Side-chain substitutions in a minibinder against RutC

The target was the bacterial aminoacrylate peracid reductase RutC.

Target sequence: MIARSVPTSTSNRVVVHNGILYLGGLGALDRPNDTDMYGQTQQICTRIDEFLAGAGTSKDHLLRATIYISDHSLKGEMNRAWNEWLTQEQKPARATITVGDMGDNLLVEIEITAAVPAA

Starting minibinder sequence: MSSEIVNLFEGVFEAIKNPEVVKLFPKVVAKIPERKDASRLLTLSEAYLEEGREAFIELLNSMDATKEQLLKLAKAAAKELIKQIKKAKAEAGQ

This is the structural model for those sequences.
């Protein structure tokens, strides 16, 4: 059974199947502290916490993250926010990929998968 | 949709525009007892914050939930956010 929640016009932000949660890619949108790479990464991490909590899981169950950045020179600031958010035991398998202009002053976008523990 | 329901949700969503408050919202979401209600809260917050008040009201009017269910959810979210703000101030204000 596939569970879909938190719809947008083009997607569902959360999809759960066979105990695995797939979260759509998130950027920092219209929230404070999202003007530089560090702030945008912090905001995305908070949004991830929200969606995981809504599905009954947490960052303790992260499996994979793919991080898209528009400027490789800012990777260190993204990593600083990421490492402040997670303990070593919470860190997922991760890839970071430099892409082109993502529009809307977005420096970073993150997509994750996570395990959802049985109720 | 009653003005009480709209005002309670709007109060929560306006408060989480503040960077010191938004960090508490995952804790509020985690305390919502039913997964359907947590999903409703997140869907409403995303509409309000990204698309604005009119989109939020349209969504609220079209939700598959009774006015009683929505009022209960709005009250739960508002109460829990206030609790989390007070807890955070007590921890920081020492």
């Amino acid at each position: 059974m596939i569970a879909r929640s938190v719809p947008t016009s083009t997607s569902n932000r959360v999809v759960v199947h066979n105990g695995i949660l797939y979260l759509g890619g998130l950027g920092a949108l219209d929230r404070p502290n999202d003007t530089d790479m560090y702030g945008q990464t912090q905001q995305i991490c908070t949004r991830i916490d929200e969606f995981l909590a809504g599905a009954g899981t947490s960052k303790d169950h992260l499996l994979r993250a793919t991080i898209y950045i528009s400027d490789h020179s800012l990777k260190g600031e993204m990593n600083r926010a990421w490492n402040e958010w997670l303990t070593q035991e919470q860190k997922p398998a991760r890839a970071t990929i430099t892409v082109g202009d993502m529009g809307d002053n977005l420096l970073v976008e993150i997509e994750i998968t996570a395990a959802v523990p049985a109720a | 949709m009653s003005s009480e329901i709209v005002n309670l949700f709007e109060g929560v969503f306006e408060a989480i525009k503040n960077p010191e408050v938004v960090k508490l919202f995952p804790k509020v979401v985690a305390k919502i007892p039913e997964r359907k209600d947590a999903s409703r809260l997140l869907t409403l917050s995303e509409a309000y914050l990204e698309e604005g008040r009119e989109a939020f009201i349209e969504l609220l009017n079209s939700m598959d939930a009774t006015k009683e269910q929505l009022l209960k959810l709005a009250k739960a979210a508002a109460k829990e956010l206030i609790k989390q703000i007070k807890k955070a101030k007590a921890e920081a204000g020492q």

Every structure and binding outcome described here was predicted by computation, and none was measured.

The first step, S39V, gave a poorer predicted binder than the starting design and was not kept. Ser39, in the binder's third helix, had only grazed the target's Ser5 and Val6. The valine variant could not be placed reliably on the target, so the cause remained uncertain, although a side chain branched at its β-carbon may have suited this helical site poorly.

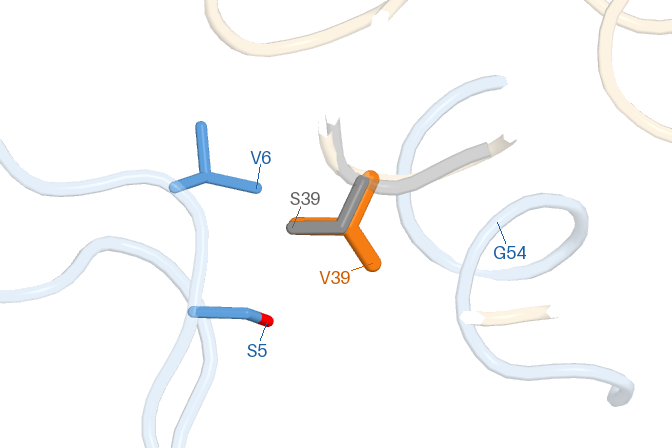
S39V laid onto the starting pose near target Ser5, Val6 and Gly54, with the old side chain in gray, the new one in orange and target residues in blue. In every panel, a dashed line is a polar contact in that particular model; a bond that most other predictions lack is treated as absent in the text.

With S39M at the same position, the variant outperformed the starting design in silico by a wide margin and became the working design. Where serine had made little contact, methionine lay against the target's Ser5, Val14, Gly54 and Ala55. The binder's Arg35 also gained a hydrogen bond to the backbone of target Ala53. A long, flexible, nonpolar side chain probably filled a hydrophobic patch beyond the reach of serine or valine.

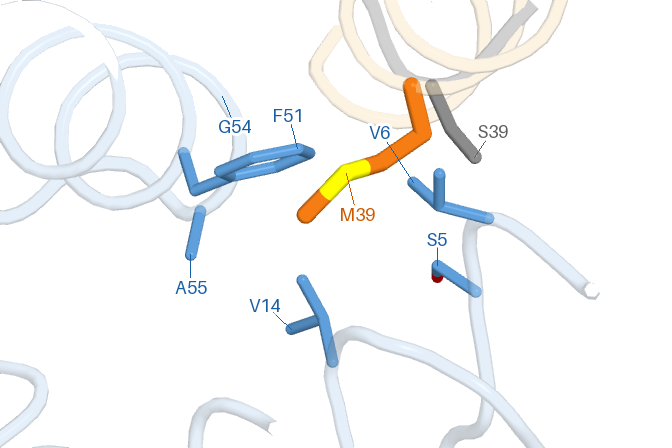
S39M with target Ser5, Val6, Val14, Phe51, Gly54 and Ala55.

V22E and A38V together produced a far poorer predicted binder, and both were discarded. Val22, in the binder's second helix, had lightly touched target Thr46 and Glu50, while Ala38, in the third, had brushed target Gly54. No dependable pose emerged. Repulsion from the target's Glu50 and crowding by the branched valine were both plausible, but could not be separated.

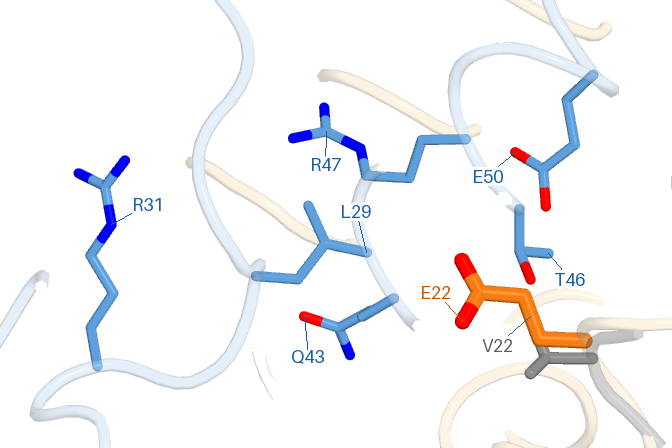
V22E with nearby target residues, including Thr46, Arg47 and Glu50.

T43S underperformed the working design in silico, so threonine stayed. Both side chains, projecting from the binder's third helix, made only marginal contact with target Val6 and Pro7. The contacts did not explain the cost of removing the methyl group.

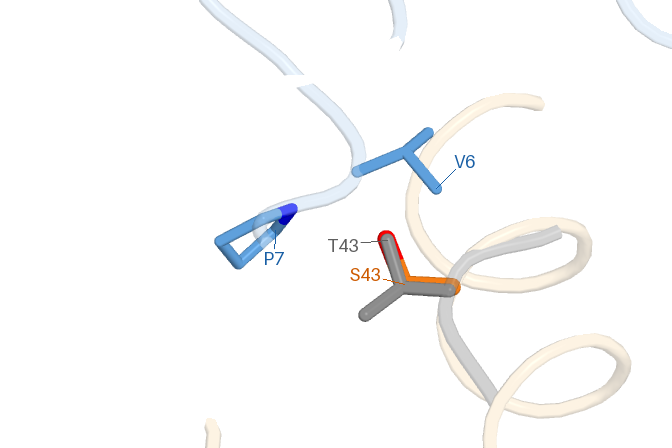
T43S beside target Val6 and Pro7.

The next step combined P26I with E50D and yielded a much poorer predicted binder, which was set aside. Pro26, in the binder's second helix, had rested against Thr46, Asp49 and Glu50 of a target helix. The binder's own Glu50, in its third helix, had formed salt bridges with target Arg13 and Arg47 and contacted target Leu29. The variant had no trustworthy pose; losing either proline's compact shape or glutamate's reach could have been responsible.

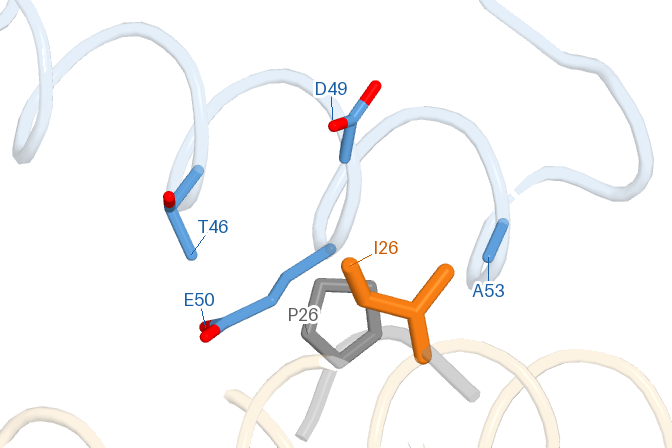
P26I with target Thr46, Asp49, Glu50 and Ala53.

When E46W was paired with E50D, the variant underperformed heavily in silico and was dropped. The binder's Glu46 and Glu50, one helical turn apart, had each bridged to target Arg13 and Arg47. Tryptophan instead lay against both arginines and the target's Leu26 and Phe51, while aspartate retained only the contact with target Leu29. The added packing apparently did not make up for losing the salt bridges at both positions, and the bulk of the indole may itself have been a burden.

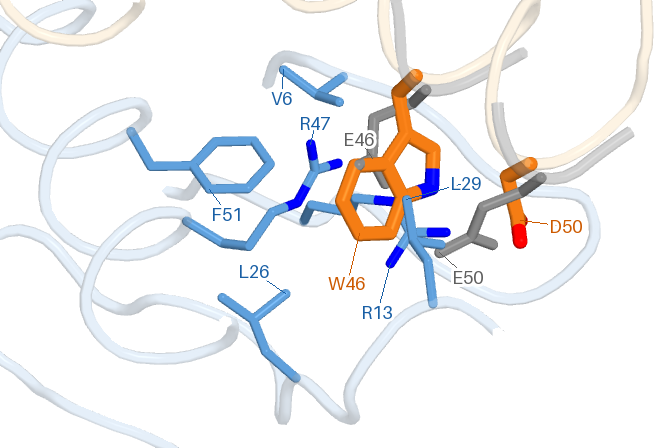
E46W and E50D with target Arg13, Leu26, Leu29, Arg47 and Phe51.

A38I, made alone, was a far poorer predicted binder and left the working design unchanged. The binder's Ala38 had just reached target Gly54, and with isoleucine the complex could not be modelled with confidence. Together with the earlier valine variant, this suggested that branching close to the backbone fitted badly opposite the target's helix.

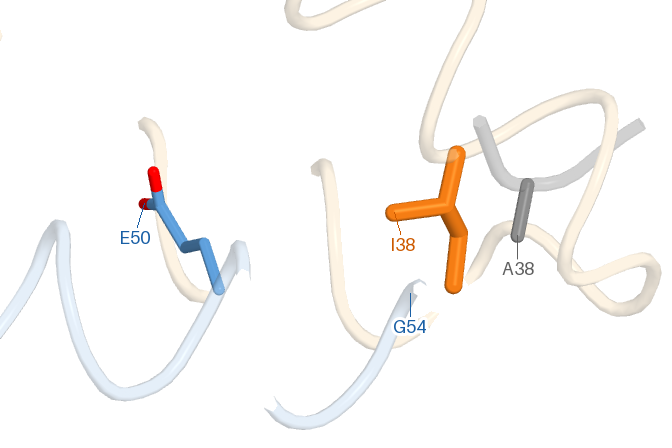
A38I beside target Glu50 and Gly54.

A variant carrying A38R and E46S outperformed the working design in silico and replaced it. The binder's Arg38 lay on target Gly54 and hydrogen-bonded to the backbone of that residue and Ala53. Arginine is slender near its base and carries donors at its tip, which probably suited the carbonyl groups at the end of the target helix. Meanwhile, binder Arg35 lost its bond to target Ala53, and binder Ser46 gave up the glutamate's salt bridges, only skimming target Val6, Arg13, Arg47 and Phe51. Those bridges were evidently dispensable here, although neither substitution could be credited alone.

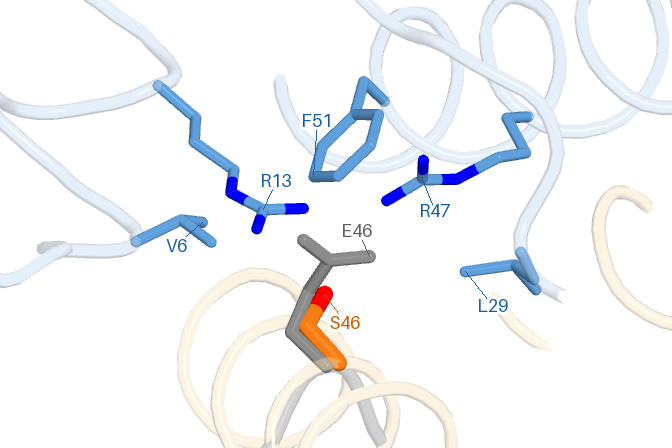
E46S with target Val6, Arg13, Leu29, Arg47 and Phe51.

L49R and L59A gave a better predicted binder, and both were carried forward. In the binder's third helix, Arg49 preserved the leucine's contact with target Leu29 and added a salt bridge to target Glu50, consistent with a side chain that has both an aliphatic stem and a charged tip. Position 59, in the binder's fourth helix, had no persistent target contact before or after. The new bridge was the likelier explanation, but an indirect effect of L59A was not excluded.

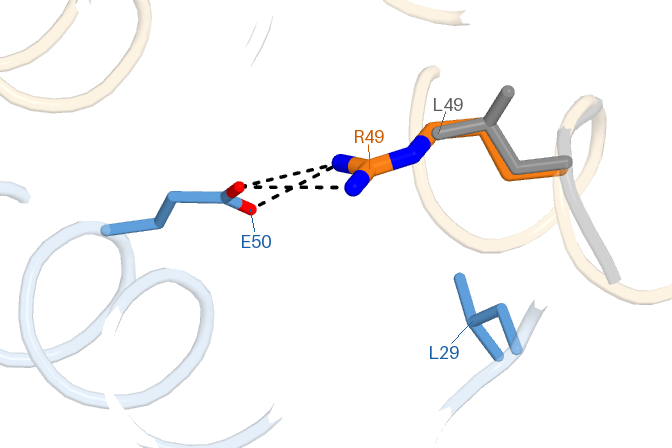
L49R with target Leu29 and Glu50.

Introducing P26L with E50M made the design a far poorer predicted binder, and neither was retained. The binder's Leu26 still met target Asp49 and Glu50 but lost the proline's contact with target Thr46. Its Met50 lay against target Arg13, Leu29 and Arg47, with no charge to offer the arginines. Loss of the remaining salt bridges to this basic patch probably mattered, perhaps compounded by a looser fit at position 26.

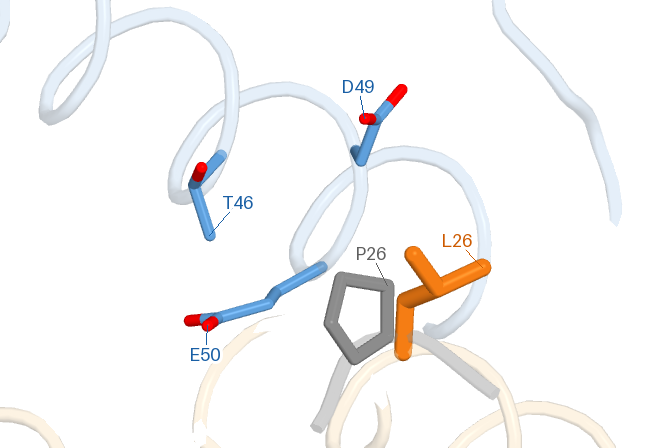
P26L with target Thr46, Asp49 and Glu50.

The combination of R49D and E50D underperformed in silico and was not adopted. The binder's Asp49 lost the bridge to target Glu50 and scarcely reached target Leu29. Its Asp50 no longer rested on that leucine, but this time kept the bridges to target Arg13 and Arg47 and made a backbone hydrogen bond with target Arg31. Aspartate could thus reach the arginines, and the decline may have reflected the charge reversal at position 49 and the reduced packing.

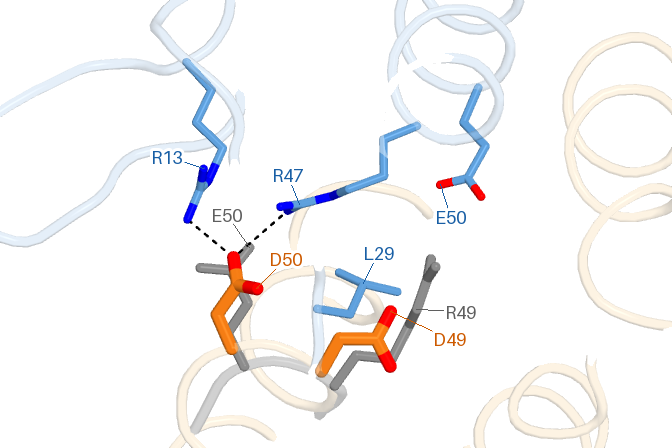
R49D and E50D with target Arg13, Leu29, Arg47 and Glu50.

A30S performed about as well as the working design in silico, and alanine was retained. Either residue, in the binder's second helix, made only glancing contact with target Ala53. The added hydroxyl appeared to make little difference at this peripheral site.

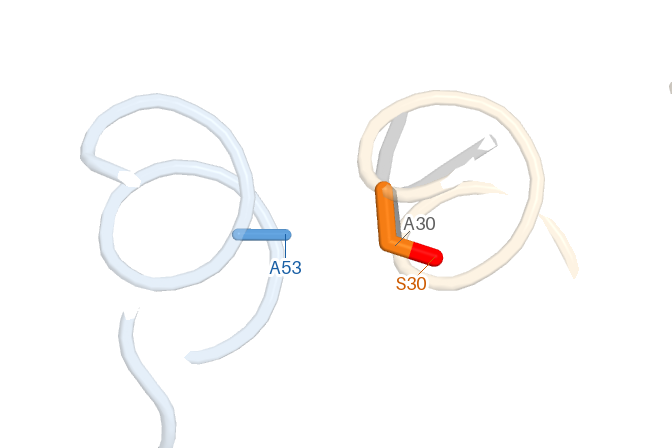
A30S beside target Ala53.

V22A together with L42F underperformed by a large margin in silico, so the working design stood. The binder's Val22 had been only loosely in touch with target Thr46 and Glu50, whereas its Leu42, in the third helix, had sat against target Glu50 and Phe51. No reliable arrangement of the complex was obtained. A rigid aromatic ring may have been too large for the leucine's space, though the smaller residue at position 22 could also have contributed.

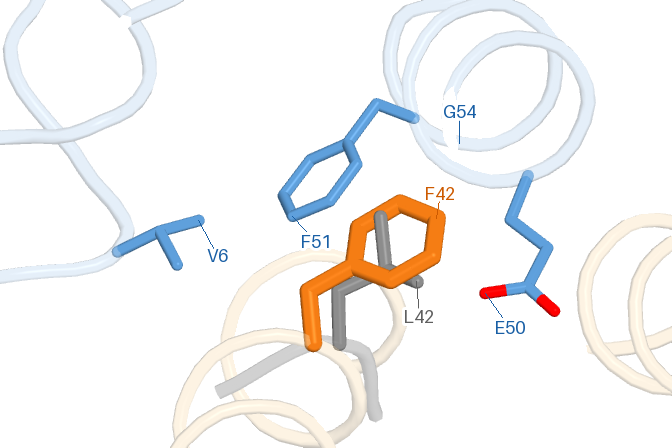
L42F with target Val6, Glu50, Phe51 and Gly54.

R35M and M39F gave a comparable predicted binder and were not carried forward. The binder's Arg35 had by now been hydrogen-bonding to the backbone of target Ala55, whereas methionine merely brushed that residue and Gly54. Binder Phe39 covered the same target residues as Met39 and added target Val6. Either both substitutions were nearly neutral, or the extra packing offset the lost bond.

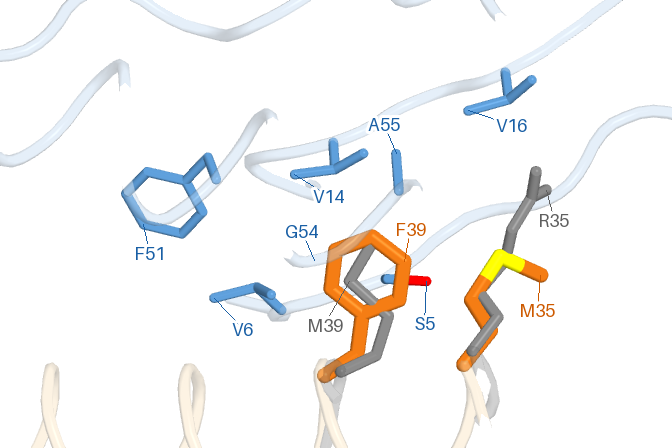
R35M and M39F with target Ser5, Val6, Val14, Gly54 and Ala55.

With M39Y and S46W, the result was a poorer predicted binder, which was discarded. The binder's Tyr39 kept the methionine's contacts, added target Val6 and hydrogen-bonded to the backbone of target Phe51 and Ala55. Its Trp46 replaced the serine's faint contacts with packing against target Val6, Thr8, Arg13, Leu26 and Phe51. However, binder Glu50 lost its bridge to target Arg13, and binder Arg49 came near the like-charged target Arg47. The larger rings seemed to have gained contact at the expense of charge pairing, although their separate effects were unknown.

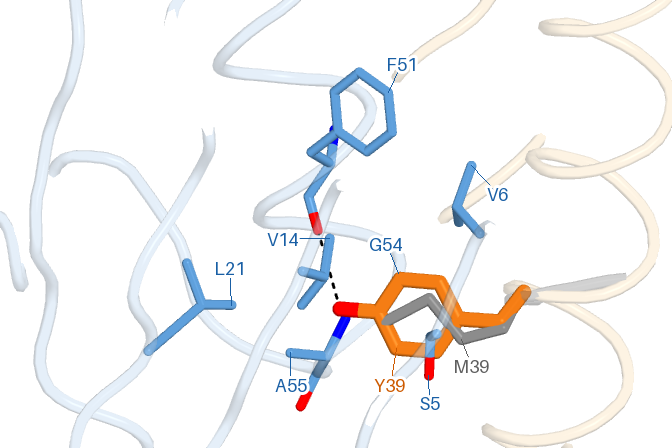
M39Y with target Ser5, Val6, Val14, Phe51, Gly54 and Ala55.

T43S, tried again on the current working design, roughly matched it in silico and was not taken up. The binder's Thr43 had grazed target Val6 and Pro7, while serine settled against Val6 alone. The contrast with the earlier step suggested that this substitution's effect depended on the surrounding residues.

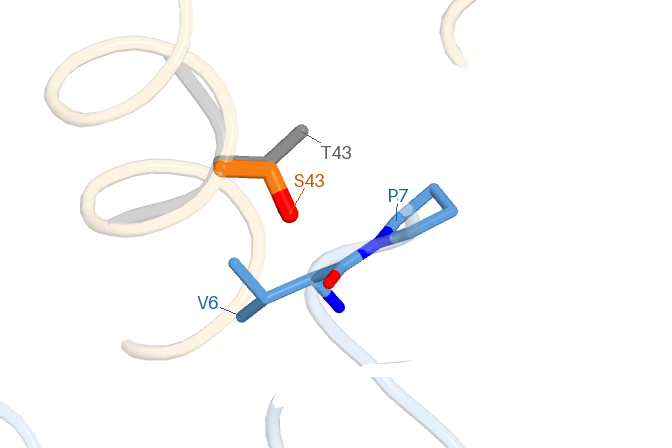
T43S with target Val6 and Pro7.

The best design of the series carried A38R, S39M, E46S, L49R and L59A. It was a far better predicted binder than the starting design, and its interface was modelled with confidence.

Final minibinder sequence: MSSEIVNLFEGVFEAIKNPEVVKLFPKVVAKIPERKDRMRLLTLSSAYREEGREAFIEALNSMDATKEQLLKLAKAAAKELIKQIKKAKAEAGQ

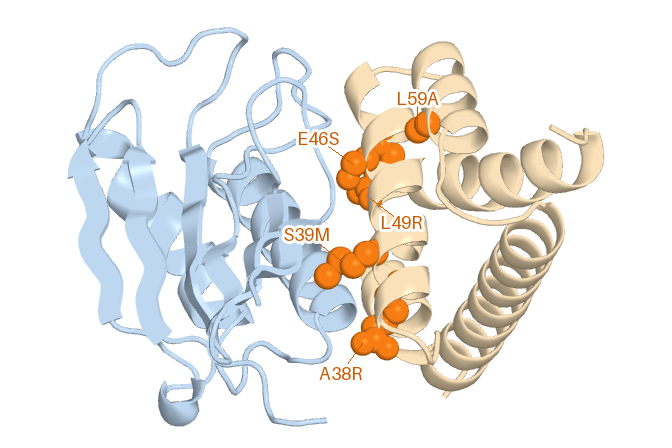
The final complex, with the target in pale blue, the binder in pale orange and side chains that differ from the start as orange spheres.

Overall, the predictions favored an interface carried mainly by the binder's third helix. The clearest preference was for a large nonpolar residue at position 39, against target Ser5, Val14, Gly54 and Ala55; methionine served, and phenylalanine was tolerated alongside R35M. Paired substitutions also supported arginine at 38 for the backbone of target Ala53 and Gly54, arginine at 49 for target Leu29 and Glu50, and glutamate at 50 for target Arg13 and Arg47. The favored binder kept Leu42 against target Glu50 and Phe51 and Arg35 near target Ala55, with Phe25, Pro26 and Val29 of its second helix lying along the target helix.

The predictions disfavored β-branched residues at binder positions 38 and 39. With less certainty, because these changes came in pairs, they also disfavored tryptophan at 46, phenylalanine at 42, an acid at 22 or 49, and replacement of the binder's Pro26 or Glu50. Added bulk appeared useful only where it left the pairing with the target's arginines intact.